# Fitting a nanobody to the strands of a DUF1934 protein

The target is a DUF1934 domain-containing protein from Gorillibacterium, and the site is built mostly from beta strands. Leucines, a valine, a methionine and several aromatic rings lie among glutamates and exposed backbone groups. The chemical problem is to cover the greasy parts without leaving the polar ones buried and unpaired.

Target sequence: MNNKNKVKLTLNSCSNEETICLTYLADRYVKGVNQYFRYTEVEGTGRTVTLLKVGPEEIRVIRQGDIESEQTFAVGEFRPGFYRTEQGTLQLSTQTSLVSVHLEEGLGTVEWAYEMHLAGEFVGKYQLAVLIEEAGLC

Starting nanobody sequence: QVQLVESGGALVQPGGSLRLSCAASGFDFRYGIARWYRQAPGKEREWVAGMPGFGPSTSYEDSVKGRFTISRDDARNTVYLQMNSLKPEDTAVYYCNVIGLDNYWGQGTQVTVSS

Modelled complex:
């Protein structure tokens, strides 16, 4: 039986001069071949719940609350997504160049890289890395 | 009514640093994707850096990677471009942009890198 229902996620946003690291306590669960990680971001008075779905060939990020968005990442495919604001919904698409999953019993690293478009217009290239560790380590 | 106001452009020597600011009114940067563009004399406007409001990720054009950093202060509704190790080829008018439901541009701020 896998007792790793709580994990620590460290999200790294690679940048030119400094890696921005964000750490969250997440609930982990497994359904079929997918692993799910759910955590809450609190910023000021706002809250956003994020569900990170990690499949063998696909990453999906679902955010609900003050930020509402969905993005799907799978190598070599444009995938539709959205970002909902108070003034309307932005239609996103992503073309993913890398999905790298190295998890052992839900612990390890997940990395993906993609190009993002808004209504067909290029709006940037991004890379994210997530380190997943047992909760309570330190 | 949306307005984007850039500031911080100046004349600096090669190797110097500048920080550009872009303050928004009538629009919240969390609801779009903030971008910096630049236009050198006689050249087309080119993308420099970008930062979505819905995540911590940043993106850079290759020639500025490692030297420029985009950042955001949500409390001040302001986006910044920290420019280090400036070179003469960085001389341009720098424009703040945000794209969301609509596409908004600032007036530009002049950066001149010259000895």
């Amino acid at each position: 039986m896998n007792n790793k229902n709580k994990v620590k996620l460290t999200l790294n946003s690679c940048s030119n001069e400094e890696t921005i690291c964000l750490t969250y306590l997440a609930d982990r669960y497994v359904k079929g071949v997918n692993q799910y990680f759910r955590y809450t971001e609190v910023e000021g008075t706002g809250r956003t719940v994020t569900l990170l779905k990690v499949g063998p060939e696909e990453i999906r990020v679902i955010r609900q609350g003050d930020i509402e968005s969905e993005q799907t990442f799978a190598v070599g495919e444009f995938r539709p997504g959205f970002y909902r604001t108070e003034q309307g919904t932005l239609q996103l698409s992503t073309q993913t160049s890398l999905v790298s999953v190295h998890l052992e019993e839900g612990l390890g690293t997940v990395e993906w890289a993609y190009e993002m478009h808004l209504a067909g217009e290029f709006v940037g290239k991004y890379q994210l890395a997530v380190l997943i560790e047992e909760a309570g380590l330190c | 009514q949306v307005q984007l106001v850039e500031s911080g452009g100046a004349l600096v020597q090669p190797g110097g640093s500048l920080r550009l600011s872009c303050a928004a009114s009538g629009f919240d940067f969390r609801y779009g994707i903030a971008r910096w563009y630049r236009q050198a004399p006689g050249k087309e406007r080119e993308w420099v850096a970008g930062m979505p409001g819905f995540g911590p990720s940043t993106s850079y054009e290759d020639s500025v990677k490692g030297r420029f950093t985009i950042s955001r202060d949500d409390a001040r509704n302001t986006v910044y471009l920290q420019m280090n190790s400036l070179k003469p080829e960085d001389t341009a008018v720098y424009y703040c942009n945000v794209i969301g439901l609509d596409n908004y541009w600032g007036q530009g701020t002049q950066v001149t890198v010259s000895s």

All structures and binding outcomes here are computed predictions, not measurements. Numbering runs sequentially along each chain and follows no antibody scheme. Each trial mutates the current lead, initially the starting nanobody, and is compared with it.

## CDR3 and the target's leucines

Trial 1 changes binder asparagine 103 to isoleucine, at a CDR3 position that only grazes target Glu121. Predicted binding is sharply reduced, and the model cannot place the variant reliably. So faint a contact does not explain this, though asparagine may help shape the loop.

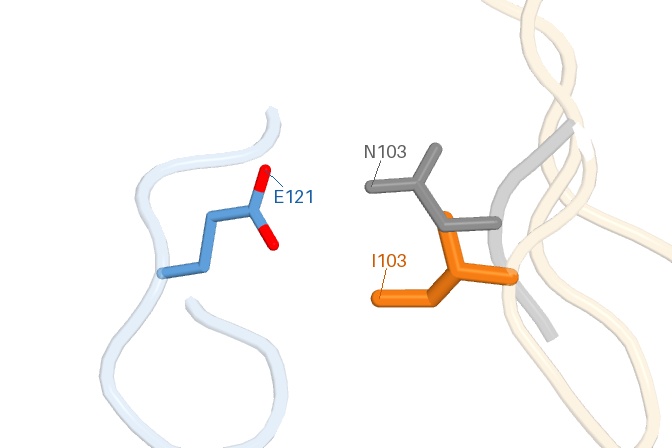
Asparagine 103 to isoleucine near target Glu121, with the old side chain in gray, the new one in orange and target residues in blue. Dashes in these pictures mark polar contacts in a single prediction; only those that persist from model to model count as bonds in the text.

Trial 2 mutates binder glycine 100 to glutamine, where the glycine lightly brushes target Leu90 and Leu118. The variant scores far below the current lead and has no dependable bound arrangement. There may be little room here for a side chain.

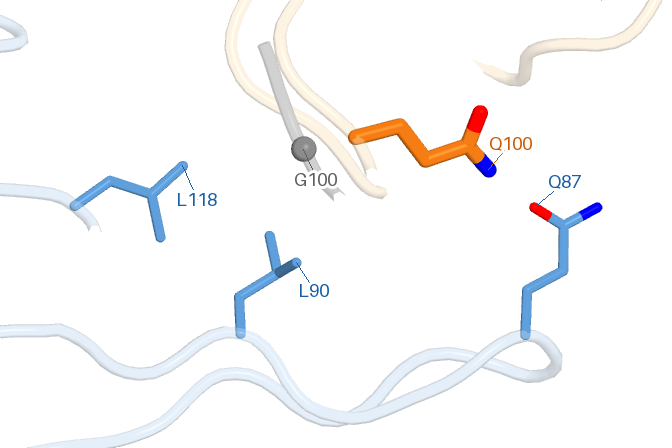
Glycine 100 to glutamine, overlaid on the earlier design's pose, with target Gln87, Leu90 and Leu118.

Trial 3 puts a shorter amide beside the same leucines, changing binder glycine 100 to asparagine. The calculation strongly disfavors it, and its placement is uncertain. Since shortening the side chain brings no rescue, the loop probably needs either glycine's small size or its unusual backbone freedom.

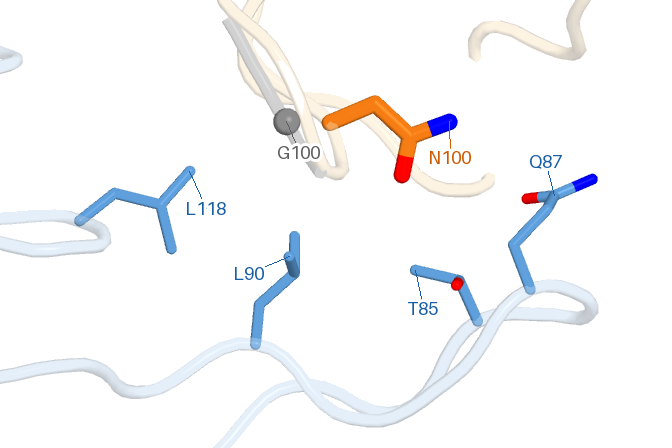
Glycine 100 to asparagine, with target Thr85, Gln87, Leu90 and Leu118.

## The flank of CDR2

Trial 4 changes binder threonine 58 to lysine. The threonine makes only glancing contact with target Ser13, Lys125 and Tyr126. Predicted binding is essentially unchanged, and threonine stays. The lysine rests against target Ile20, but that contact may only offset the cost of restraining a flexible chain.

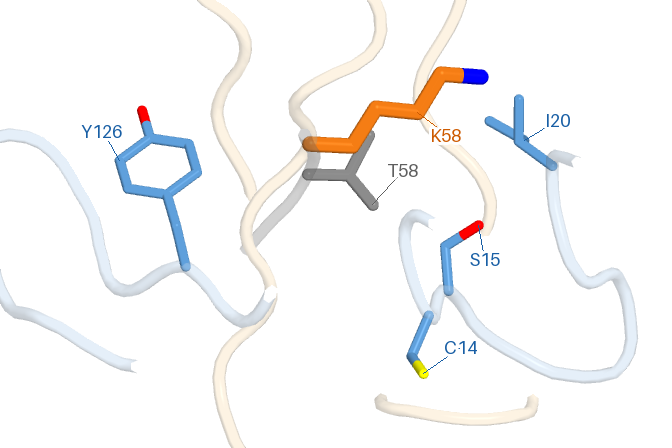
Threonine 58 to lysine, with target Cys14, Ser15, Ile20 and Tyr126.

At the same lightly engaged position, trial 5 mutates binder threonine 58 to isoleucine. By the model, this variant is much less likely to bind, and no trustworthy complex emerges. Threonine and lysine both carry a polar group, so a wholly nonpolar side chain may be what this position rejects.

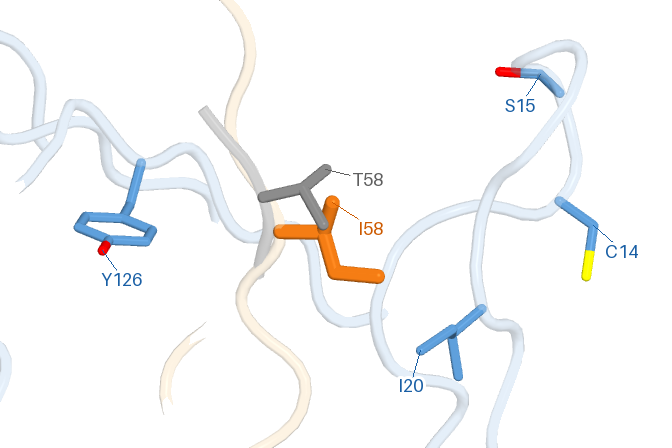
Threonine 58 to isoleucine, with target Cys14, Ser15, Ile20 and Tyr126.

## Where CDR3 and CDR1 meet the target

Trial 6 changes binder isoleucine 99 to methionine, replacing a side chain that sits against target Leu118. The variant is predicted to bind more weakly, and its contacts cannot be read with confidence. A compact, branched side chain plausibly holds its place better than a long, flexible one.

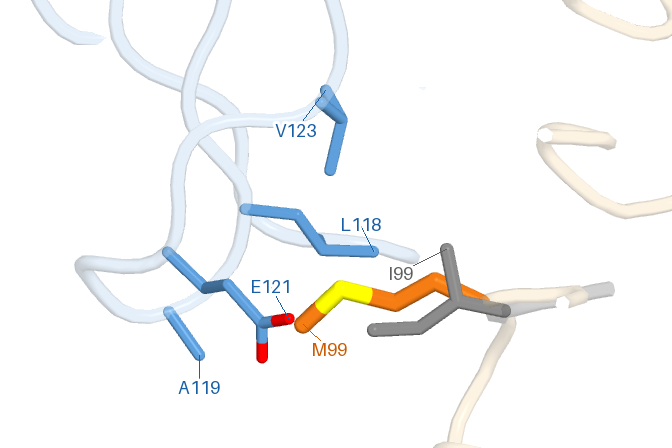
Isoleucine 99 to methionine, with target Leu118, Ala119, Glu121 and Val123.

Trial 7 mutates binder leucine 101 to valine. The leucine lies against target Gln87 and Leu90. Predicted binding is reduced, with no reliable placement of the binder. Valine is just as nonpolar in character but shorter, and may not reach the same surface.

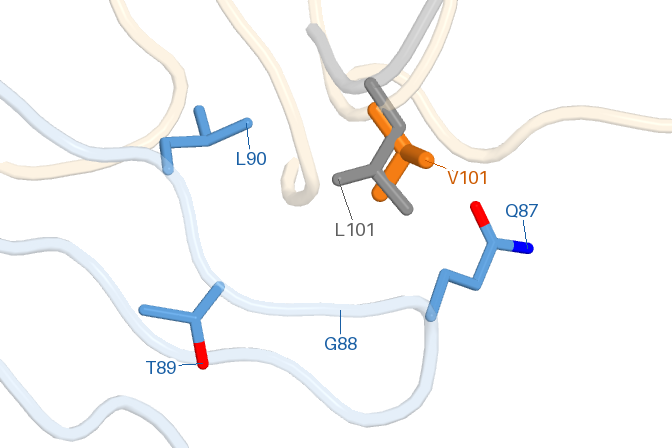
Leucine 101 to valine, with target Gln87, Gly88, Thr89 and Leu90.

Trial 8 combines binder glycine 100 to methionine with leucine 101 to valine, altering the stretch that faces target Gln87, Leu90 and Leu118. The pair scores far below the current lead, and its bound geometry is unresolved. The drop exceeds that for valine alone, which again suggests that position 100 tolerates side chains poorly.

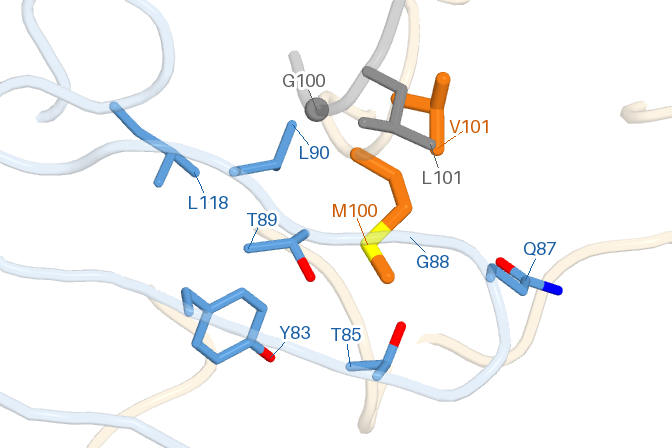
Glycine 100 to methionine and leucine 101 to valine, with target residues including Gln87, Leu90 and Leu118.

In CDR1, trial 9 changes binder tyrosine 31 to leucine. The tyrosine leans on target Thr85 and hydrogen bonds to Glu86. The mutation is disfavored by the calculation. Leucine touches target Thr85 and Gln87, but its side chain cannot hydrogen bond, which may suit this polar patch poorly.

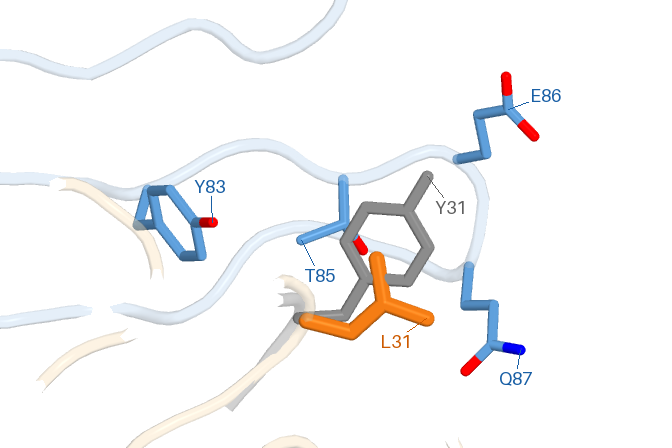
Tyrosine 31 to leucine, with target Tyr83, Thr85, Glu86 and Gln87.

Trial 10 mutates binder leucine 101 to histidine, again at the contact with target Gln87 and Leu90. The variant is less likely to bind, by the model, and yields no convincing complex. Together with the valine result, this suggests that both leucine's reach and its greasiness matter.

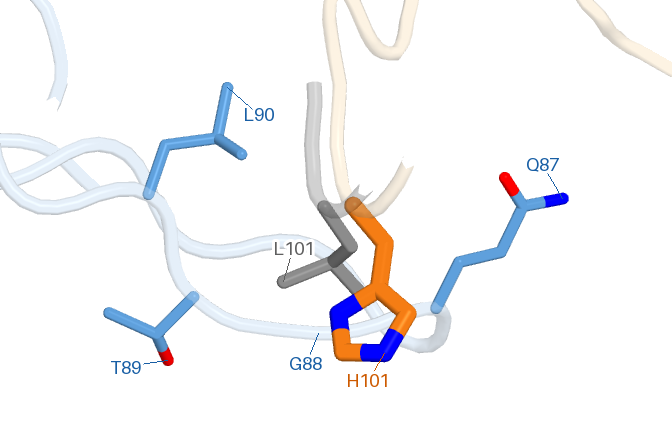
Leucine 101 to histidine, with target Gln87, Gly88, Thr89 and Leu90.

Trial 11 changes binder arginine 30 to lysine, at a residue whose backbone hydrogen bonds to target Tyr83. Predicted binding is greatly reduced, and the binder's position becomes uncertain. The contacts do not explain this, since lysine keeps both the backbone and the charge. The starting design remains the current lead.

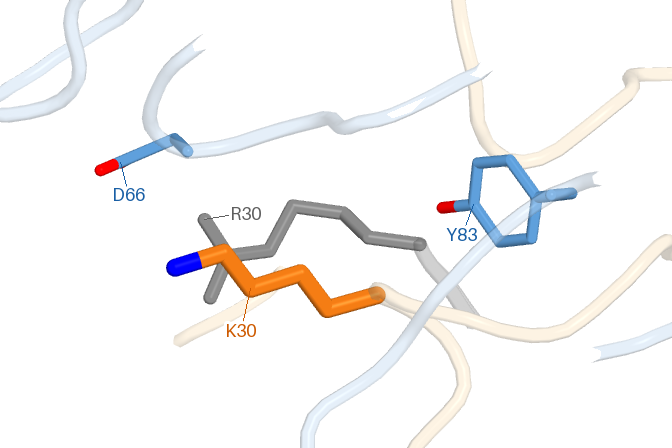
Arginine 30 to lysine, with target Asp66 and Tyr83.

## CDR2 and CDR1 across the strands

Trial 12 mutates binder phenylalanine 54 to tryptophan. The phenylalanine nestles among target Tyr83, Leu92 and Met116, while its backbone hydrogen bonds to target Arg63. Predicted binding is improved, and this variant becomes the current lead.

The tryptophan keeps the Arg63 bond and the Tyr83 contact, and meets target Leu90 in place of Leu92 and Met116. Binder Pro52 also loses its contact with Met116. The larger ring probably fills this hydrophobic region more fully.

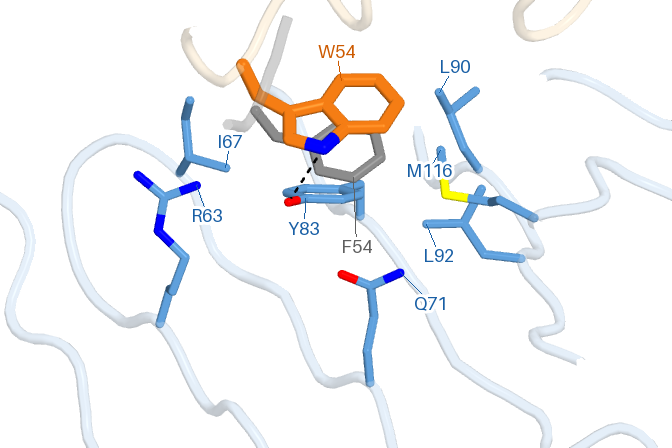
Phenylalanine 54 to tryptophan, with target residues including Arg63, Tyr83, Leu90, Leu92 and Met116.

Trial 13 pairs binder arginine 35 to isoleucine with serine 57 to glycine. The arginine forms a salt bridge with target Glu121, hydrogen bonds to the backbone of Phe122 and touches Val123. The serine rests on target Tyr126. The pair scores below the current lead.

Of the arginine's contacts, isoleucine keeps only Val123, and the glycine merely skims target Leu128. Binder Ile99 loses target Glu121, while binder Pro52 regains Met116. Losing the arginine's polar bonds is a likely cause, but the two mutations cannot be separated.

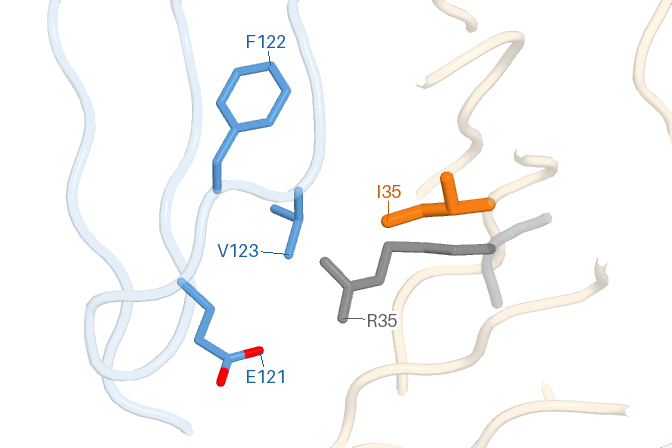
Arginine 35 to isoleucine, with target Glu121, Phe122 and Val123.

Trial 14 changes binder serine 59 to isoleucine. The serine fits against target Gly124 and Tyr126 and hydrogen bonds to the backbone of Lys125. The variant is predicted to bind far more weakly, with no well-defined complex. Isoleucine removes the hydroxyl and adds bulk, so it may both crowd the strand and leave a backbone group unpaired.

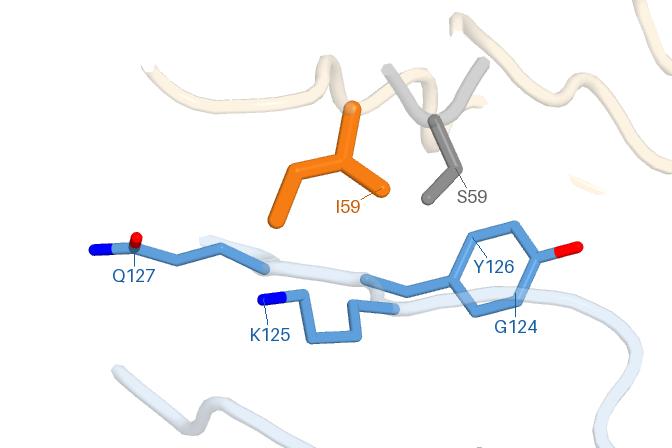
Serine 59 to isoleucine, with target Gly124, Lys125, Tyr126 and Gln127.

Trial 15 combines binder tyrosine 31 to serine with serine 57 to valine. In the current lead, the tyrosine touches target Thr85 and Gln87 and hydrogen bonds to Glu86, while the serine contacts target Tyr126. The calculation favors the pair, and both mutations join Trp54 in the current lead.

Binder Ser31 keeps target Thr85 and hydrogen bonds to Gln87. Binder Val57 spans target Ser13, Tyr126 and Leu128, and its neighbor Pro56 picks up target Ile20. Broader nonpolar coverage and a compact polar residue could each help, but neither mutation is tested alone.

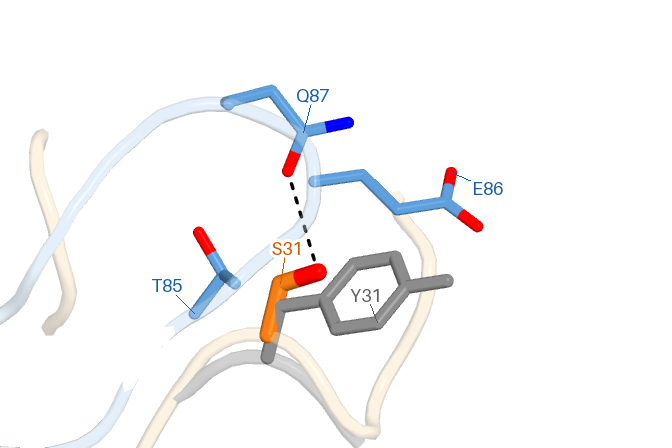
Tyrosine 31 to serine, with target Thr85, Glu86 and Gln87.

Trial 16 mutates binder glycine 50 to isoleucine, at a position with no consistent target contact. The variant is predicted to bind more tightly, and the mutation is carried forward.

The isoleucine now covers target Phe122 and Val123. Elsewhere, binder Arg35 loses its contact with target Val123, binder Trp47 loses target Gly124, and binder Asp62 gives up a salt bridge with target Lys125. Filling a gap over hydrophobic side chains apparently outweighs those losses.

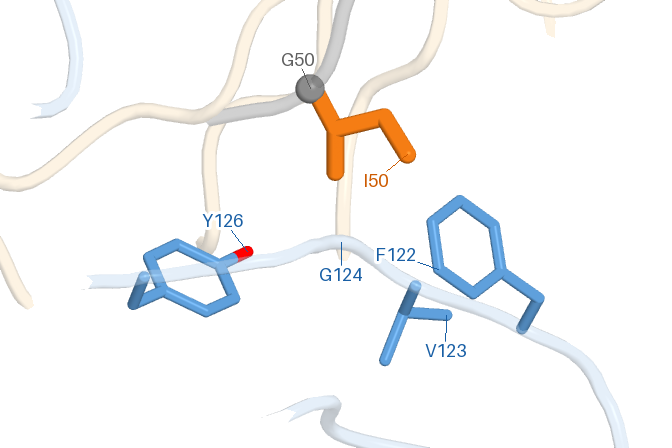
Glycine 50 to isoleucine, with target Phe122, Val123, Gly124 and Tyr126.

Trial 17 changes binder arginine 35 to leucine and isoleucine 99 to leucine. The arginine still bonds to target Glu121 and the Phe122 backbone, and the isoleucine contacts target Leu118 and Glu121. Predicted binding is reduced.

Binder Leu99 keeps both contacts, but Leu35 finds no lasting partner, and binder Ile50 loses target Phe122. As in trial 13, the missing arginine is the natural suspect, though a second mutation again prevents a firm assignment.

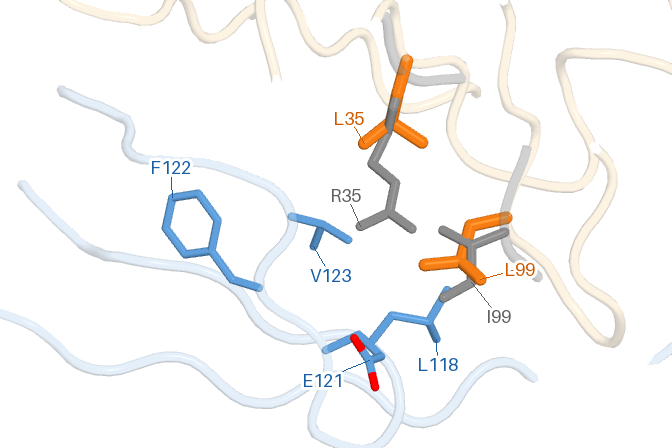
Arginine 35 to leucine and isoleucine 99 to leucine, with target Leu118, Glu121, Phe122 and Val123.

Trial 18 mutates binder serine 31 to lysine. In the current lead, this serine only grazes target Thr85, Gln87 and Leu90. The variant scores below the current lead, so serine stays. Lysine does form a salt bridge with target Glu86, but this may not repay the cost of immobilizing a long side chain and stripping water from both charges.

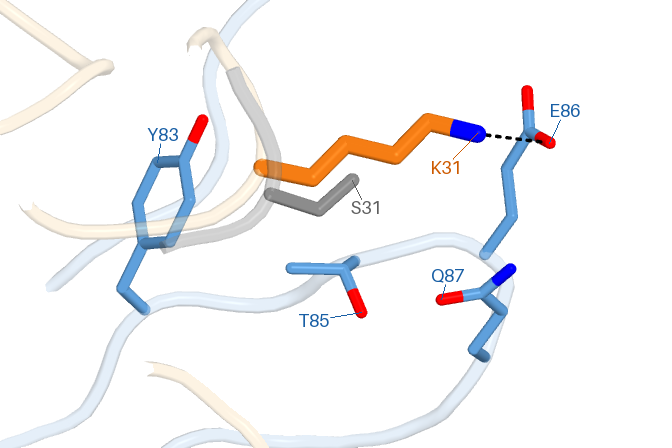
Serine 31 to lysine, with target Tyr83, Thr85, Glu86 and Gln87.

## The interface as a whole

The best design is the one from trial 16, and its predicted binding is greatly improved over the start. It carries tyrosine 31 to serine, glycine 50 to isoleucine, phenylalanine 54 to tryptophan and serine 57 to valine.

Final sequence: QVQLVESGGALVQPGGSLRLSCAASGFDFRSGIARWYRQAPGKEREWVAIMPGWGPVTSYEDSVKGRFTISRDDARNTVYLQMNSLKPEDTAVYYCNVIGLDNYWGQGTQVTVSS

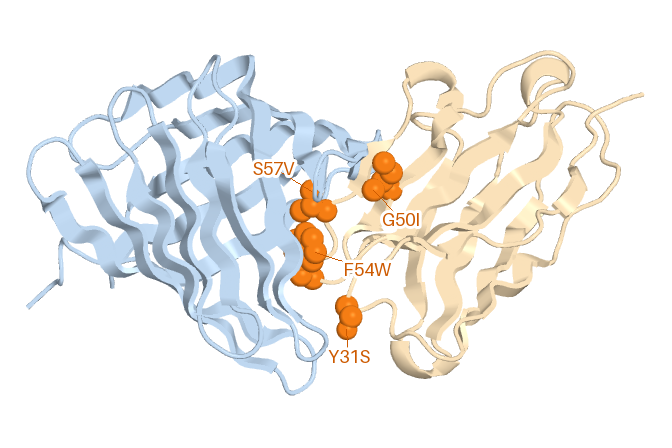
The final complex, with the target in pale blue, the binder in pale orange and side chains that differ from the start as orange spheres.

The predictions favor well-placed hydrophobic bulk in CDR2. In the final complex, binder Trp54 lies among target Ile67, Tyr83, Leu92 and Met116, so its partners have shifted since trial 12. Binder Ile50 covers target Phe122 and Val123. Binder Val57, favored together with a small polar residue at 31, reaches target Tyr126 and Leu128.

They also favor keeping the binder's polar links to the strands: Arg35 for target Glu121 and the Phe122 backbone, and Ser59 for the target's Lys125 backbone. In CDR3, they prefer Ile99 against target Leu118 and Leu101 against target Leu90, with glycine between them.

The changes to avoid in the binder, by the model, are a side chain at 100, isoleucine at 58, 59 or 103, lysine at 30, and leucine or lysine at 31. Added bulk is favored where it meets nonpolar target surface and preserves the polar links at 35 and 59, while a new salt bridge alone does not guarantee better predicted binding.